# A minibinder against FMN dependent NADH:quinone oxidoreductase

Our target was an FMN dependent NADH:quinone oxidoreductase from Gammaproteobacteria, a flavin enzyme that reduces quinones. The site comprised an exposed strand edge, a neighboring helix and nearby loops, with several acidic side chains among them.

The target sequence: MKLLAIDSSILEDYSVSRQLMGQFLDHWQHVYPESEIIYRDLNVQMVNHLSSELIKAKQKSVEELSPALKSELELSEQLVVEFLSADEIIIAAPMYNFTIPTQLKSWIDRILVAGRTFKYTEQGAIGLAGDKKITIISTRGNHYSNDEVLKAYDFQENYLKTIFNFIGLTQINIIRAEGLHLSESMKIKAIAGAEQEINALFLKAA

The starting binder, 68 residues long: DLEALLDDEDSDEGRRARRRLIRRSKRYARRNRIRIADGLPDRAVFRFGMMILRNAERNGVDIERFLA

Structure prediction before any mutation:
């Protein structure tokens, strides 16, 4: 069994999404001690934005590529292969300005690949990502899940669900911590609630 | 205080504490079948190690014992 674990917070040691990732990995290792974990921190091991040079490079022979473009194509291949090889995926995604971190978007741009993670057919697009479970640690300073209007402004969770559904992943769990910037007591309650949800995931898996 | 020391890149004590965390974190990753992506650059190992240290602290583990 193989887990791909992705952190994307620009905050370092005191990030709530990183704290919850640490708790998730601790539970995972206890339940699945023989599993392999691939851990990727997108704030430290950053993925460059797509560029016209990178898109054009896919059409060139290896001899035509600069060392920098070779490295970017190798990284893209590595990201797709490690994503497709995983049985489960955990992504820590704090909300920044109603949506996902830019570092996470850069990673998404490398893994949505025609012919690899999806394909076009006469009947539309089909996901190729296989049968995987994905858990999203969703953290936000304010509340967005309390009513249908606020839910519609959540371009973080809605975007991630859309992208993973598009590539064929339908088993999506959301572990949510909201209200983190409203007060210290709300932050403590939100973290404790998310920790309980993590524990419940592993009780069901046992 | 060890947490302040781990943030102090400029002192000898801070640099030693960071190296200890990096070494402990590499051992932890190996023992637990964790592959830190793109090899094991010290900066990535340090950030991973801080996440694991914070989780251990939250569970009541002494930070100095964790780094021993």
């Amino acid at each position: 069994m193989k887990l791909l674990a992705i952190d994307s917070s620009i905050l370092e040691d005191y990030s709530v999404s990183r704290q919850l990732m640490g708790q998730f990995l601790d539970h995972w290792q206890h339940v699945y001690p023989e599993s392999e974990i691939i851990y990727r921190d997108l704030n430290v091991q950053m993925v460059n934005h797509l560029s016209s040079e990178l898109i054009k490079a896919k059409q060139k022979s290896v001899e035509e590529l600069s060392p920098a473009l070779k490295s970017e194509l190798e990284l893209s291949e590595q990201l797709v292969v490690e994503f497709l090889s995983a049985d489960e995926i955990i992504i820590a995604a704090p909300m920044y300005n109603f949506t996902i971190p830019t570092q996470l978007k850069s990673w998404i741009d490398r893994i949505l690949v025609a012919g690899r993670t999806f394909k076009y057919t006469e009947q539309g697009a089909i996901g190729l990502a296989g049968d995987k479970k994905i858990t999203i640690i969703s953290t936000r300073g304010n509340h967005y899940s309390n009513d249908e209007v606020l839910k519609a402004y959540d371009f973080q969770e809605n975007y991630l669900k859309t992208i993973f559904n598009f590539i064929g992943l339908t088993q999506i769990n959301i572990i949510r911590a909201e209200g983190l910037h409203l007060s210290e007591s709300m932050k403590i309650k939100a973290i404790a609630g998310a920790e309980q949800e993590i524990n419940a995931l592993f009780l069901k898996a046992a | 205080d060890l947490e302040a020391l781990l943030d102090d890149e400029d002192s000898d004590e801070g640099r030693r504490a960071r190296r200890r965390l990096i070494r402990r974190s590499k051992r932890y990753a190996r023992r637990n079948r964790i592959r830190i992506a793109d090899g094991l650059p010290d900066r990535a190992v340090f950030r991973f190690g801080m996440m694991i240290l914070r989780n251990a602290e939250r569970n009541g583990v002494d930070i100095e014992r964790f780094l021993a």

All the structures here were modelled, and every effect on binding was computed from those models rather than measured.

At the start, binder R33, R35 and A37 formed backbone hydrogen bonds with target strand residues I37 and Y39. The binder's third helix lay alongside, reaching both the target helix and an acidic loop. Each new design added mutations to the current lead and was compared with it.

## The acidic loop and the strand edge

Let's begin with D10E and R47Q. Binder D10, in a loop, had no lasting target contact, while R47, on the third helix, rested against target E12 and V44 and formed salt bridges with E12 and D13. The pair was predicted to be helpful, and this design became the current lead. Q47 kept the packing without the salt bridges, and binder P41 gained contact with target Q45. Perhaps fit mattered more than charge here, though neither mutation was tested alone.

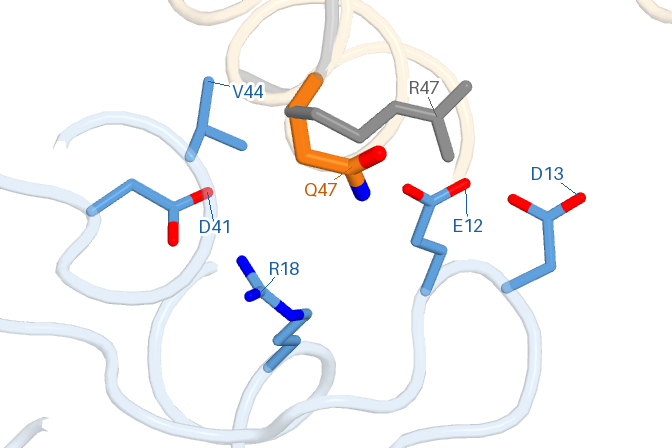
R47Q, with the old side chain in gray, the new in orange, and target residues including E12, D13 and V44 in blue. Each close-up shows one of several predicted models, with close polar atoms joined by dashes; the discussion ignores those that don't recur across predictions.

Next came A44N and N55S, both on the third helix, where A44 touched target V44 and Q45, and N55 touched target Q23. This design ranked far lower. It could not be placed reliably on the target, so we can only suspect that asparagine crowded a space suited to alanine.

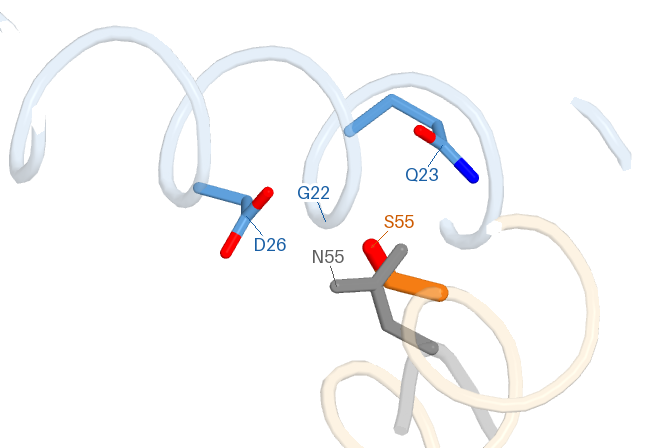
N55S beside target G22, Q23 and D26.

The third design combined I36V, D38L and F48L. Binder strand residue I36 grazed target Y39 and Q45, loop residue D38 made a salt bridge to target R40 and a hydrogen bond to Q78, and third-helix F48 leaned on target Y39. The mutations were predicted to destabilize the complex greatly. No dependable binding geometry emerged. Shrinking the hydrophobic side chains around target Y39 may have loosened the packing, and leucine could not supply aspartate's polar bonds.

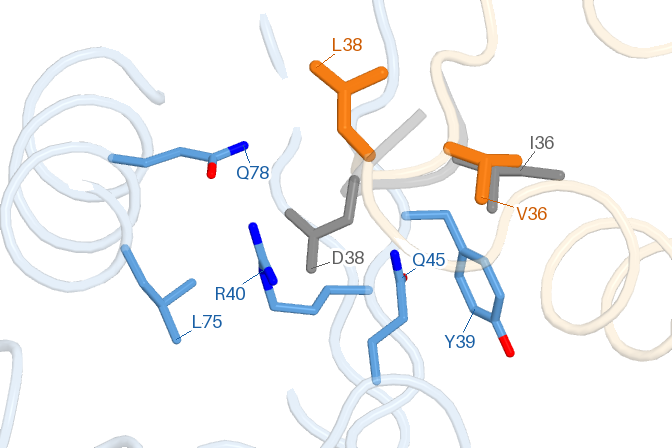
D38L and I36V with target Y39, R40, Q45 and Q78.

Then came I36Y, at that same lightly touching strand position, and R54Y, replacing a third-helix arginine paired with target D13. Together they were expected to reduce affinity sharply. The binder's placement became uncertain, possibly because one tyrosine crowded the strand while the other removed a favorable charge.

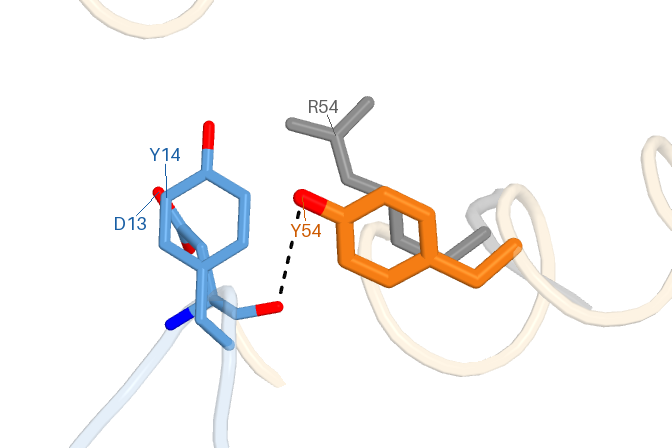
R54Y next to target D13 and Y14.

## Along the third helix and its preceding loop

Now consider Q47H with R58A. Binder Q47 lay against target E12 and V44, and R58, farther along the helix, against target Q19. The combination was predicted to be very harmful. There was no trustworthy arrangement to inspect, but a rigid histidine might fit less well than glutamine, and alanine lacks arginine's reach and charge.

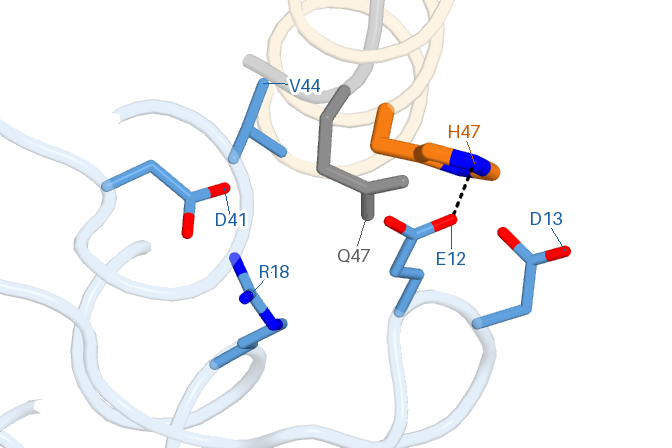
Q47H among target E12, D13, R18, D41 and V44.

The sixth design carried A44S and M51Y. Binder A44 faced target V44 and Q45, while M51, midway along the helix, nestled among target R18, M21, G22 and Y39. It ranked far below the current lead, and its docking was unresolved. Target G22 has no side chain, which plausibly left a shallow hollow better suited to flexible methionine than to tyrosine, although the serine could also have contributed.

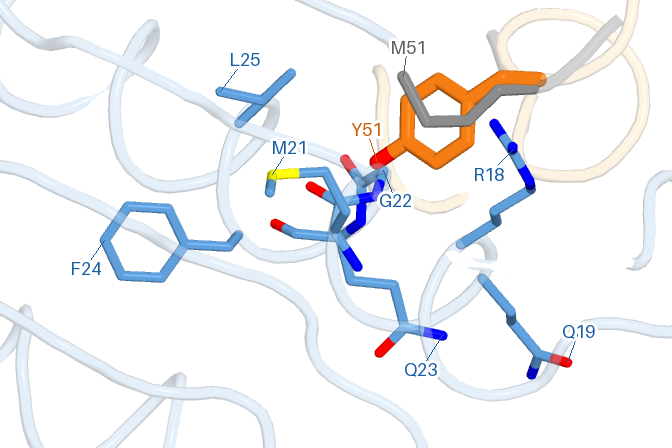
M51Y laid onto the earlier design's pose, near target R18, M21, G22 and L25.

What about D38E and R43M? Binder D38 bonded to target R40 and Q78, and R43, early in the third helix, touched target V44. These mutations were predicted to be strongly destabilizing, and the model settled on no reliable interface. Glutamate preserved the charge, so its extra length, or the loss of arginine near an acidic surface, may have been responsible.

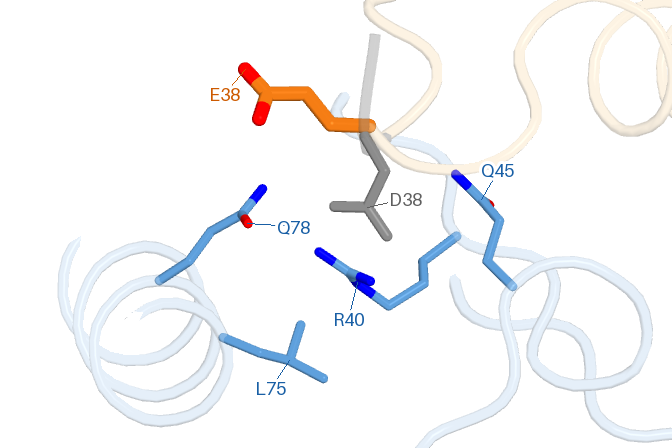
D38E with target R40, Q45, L75 and Q78.

The eighth design made a single mutation, N55T, where the binder's asparagine had touched target Q23. It was expected to enhance affinity and became the current lead. T55 fitted against target G22, Q23 and D26. Nearby, binder R58 reached target E195, and binder N59 gained hydrogen bonds to target Q23 and D26. Threonine's compact, branched shape probably seated the helices together better. Serine lacks its methyl group, but the earlier N55S came with A44N and could not be judged separately.

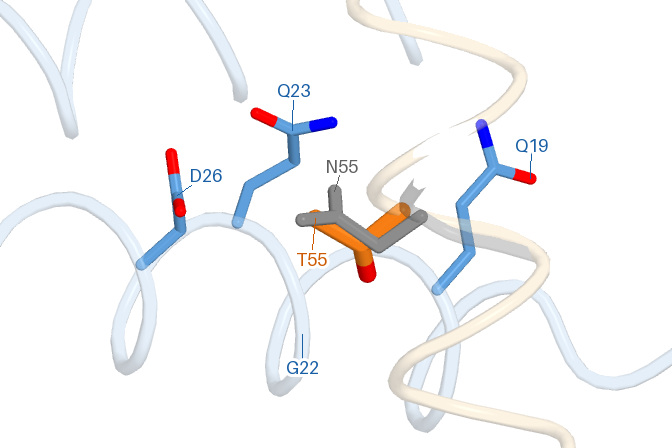
N55T facing target Q19, G22, Q23 and D26.

On that background came D38M and M51V. Binder D38 still held target R40 and Q78, and M51 still contacted target R18, M21, G22 and Y39. This design ranked much lower. With its position on the target in doubt, one reasonable guess is that valine, short and less favorable in helices, could not fill methionine's space. The lost salt bridge may also have mattered.

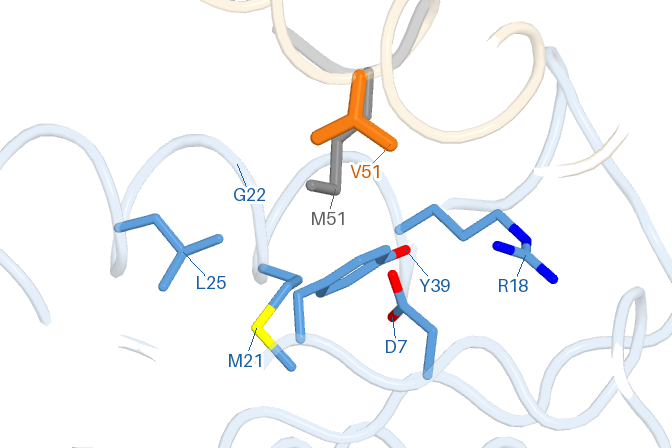
M51V superimposed on the earlier design's pose, with target R18, M21, G22 and Y39.

The tenth design changed the third helix with V45R, M51F and E57R. Binder V45 and E57 made no persistent target contact, whereas M51 occupied the patch around target G22 and Y39. The set was predicted to be highly harmful, and it yielded no credible binding mode. The phenyl ring may have fitted poorly, or the added arginines may have disturbed an already arginine-rich binder.

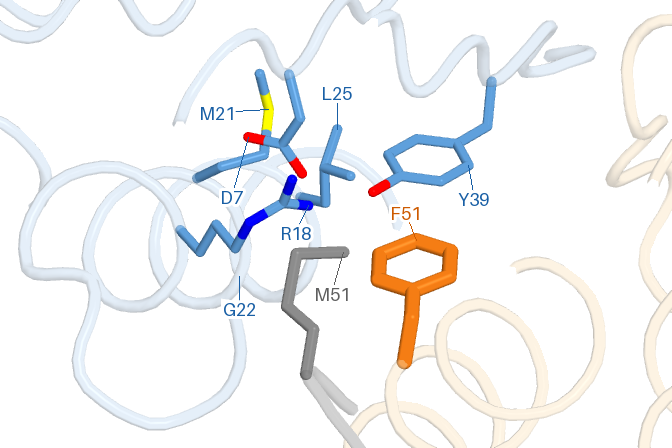
M51F amid target R18, M21, G22, L25 and Y39.

## The polar rim

Next were D38L and Q47E. Binder D38 had its bonds to target R40 and Q78, while Q47 now hydrogen-bonded to target E12 and touched V44. The pair was expected to reduce affinity substantially. L38 only brushed target R40 and Q45, and E47 made just glancing contact with target D41 and V44. Placing a negative charge near target E12 and D41 probably caused repulsion, alongside the loss of polar bonds at both positions.

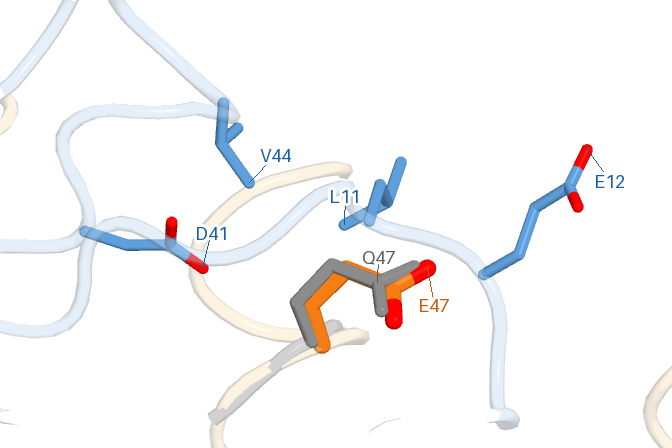
Q47E near target L11, E12, D41 and V44.

The twelfth design paired D38G, again replacing the partner of target R40 and Q78, with F66K, at a fourth-helix position that had no regular target contact. It was predicted to stabilize the complex and took over as the current lead. The G38 backbone hydrogen-bonded to target Q45, K66 formed a salt bridge with target D26, and binder R35 gained one with target E82. Packing was lost between binder N32 and target Q29, and between binder M51 and target R18. Glycine may have let the loop adjust as leucine, glutamate and methionine could not, or the lysine may have supplied the gain.

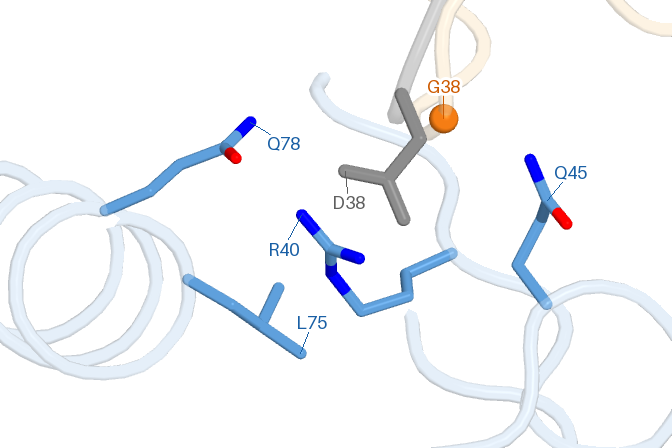
D38G beside target R40, Q45, L75 and Q78.

Then we come to D7N and D12P. Binder D7, on the first helix, sat near the like charge of target D13, and D12, on the second, had no sustained target contact. These mutations were predicted to be harmless, ranking about level, and were not carried forward. N7 scarcely reached target D13, and P12 stayed off the interface. Any repulsion relieved was perhaps minor, or offset by the proline.

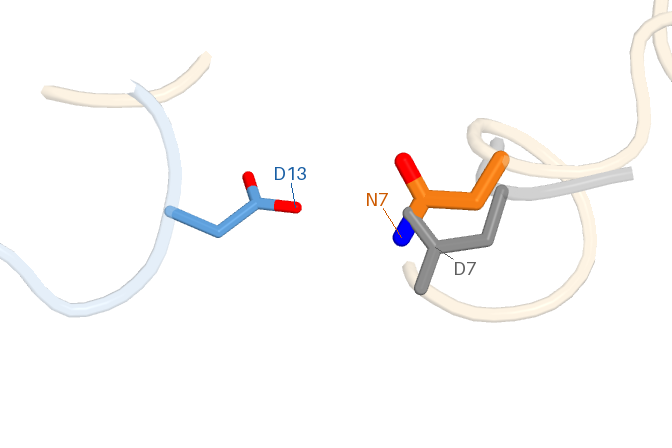
D7N opposite target D13.

## The central patch and its surroundings

The fourteenth design combined R33K with M51F. Binder loop residue R33 lay along target E34, S35 and E36 and hydrogen-bonded to the backbones of E34 and I37, while M51 touched target M21, G22 and Y39. The design ranked far lower. K33 kept the backbone bond to target I37 and the E36 contact, but traded its other contacts for a salt bridge with E34. F51 added target L25, and binder R58 touched target Q19. However, binder G38 and P41 lost their contacts with target Q45, and Q47 lost its hydrogen bond to target E12. The ring may have levered that end of the interface away, though R33K could share the blame.

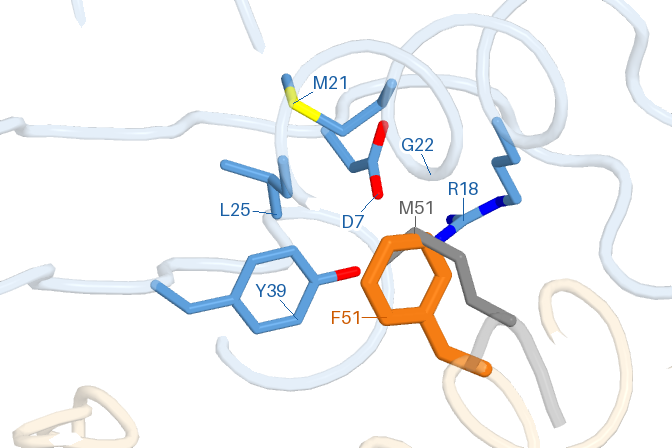
M51F with target M21, G22, L25 and Y39.

Another design brought L21F on the second helix, L40E in the loop before the third, and L67F on the fourth. None of these leucines consistently touched the target. The trio was predicted to be helpful and was kept. The new side chains also stayed off the target, and binder G38 lost its hydrogen bond to target Q45, so the contacts did not explain the gain.

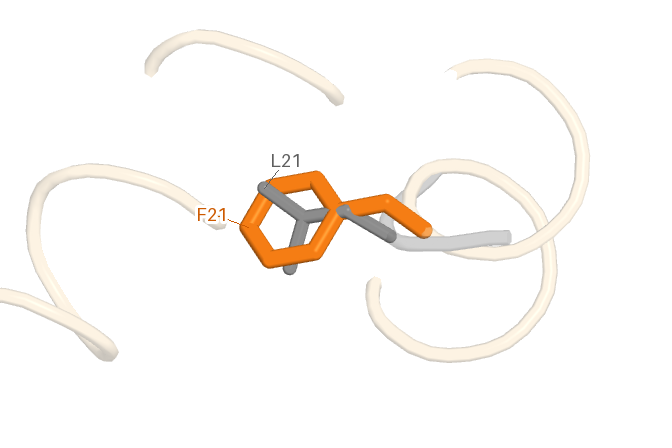
L21F, with no target residue close enough to be drawn.

## The whole interface

That last design was the best overall and ranked far higher than the start, with a confidently predicted interface. It carried D10E, L21F, D38G, L40E, R47Q, N55T, F66K and L67F.

Its sequence: DLEALLDDEESDEGRRARRRFIRRSKRYARRNRIRIAGGEPDRAVFQFGMMILRTAERNGVDIERKFA

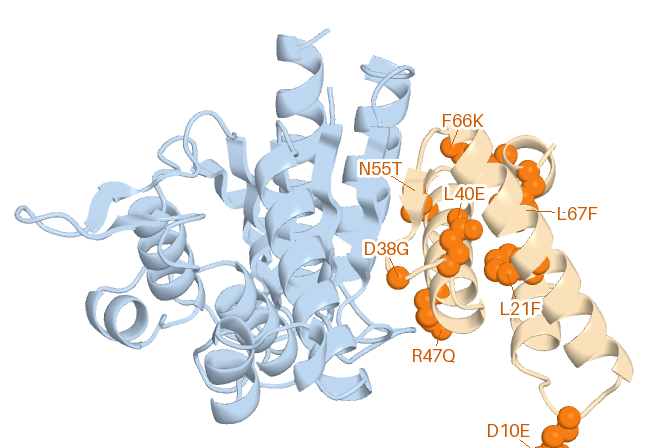
The final complex, with the target in pale blue, the binder in pale orange, and side chains that differ from the start as orange spheres.

So what did this target want? The predictions favored backbone pairing from binder R33, R35 and A37 to target I37 and Y39, beside a hydrophobic center of binder F48 and flexible M51. They favored a small alanine at binder position 44 and threonine at 55, against target G22, Q23 and D26. Around that center, the best model used neutral Q47 to hydrogen-bond with target E12, glycine at 38, and positive R43, R54, R58 and K66 to meet target E12, D13, E195 and D26, respectively.

The predictions argued against aromatic rings or valine at binder position 51, glutamate or histidine at 47, larger residues at 38 and 44, and removing the arginines at 33, 43, 54 or 58. Each of those warnings came from combined mutations, so treat them as patterns. Only N55T was shown to be helpful on its own in these models.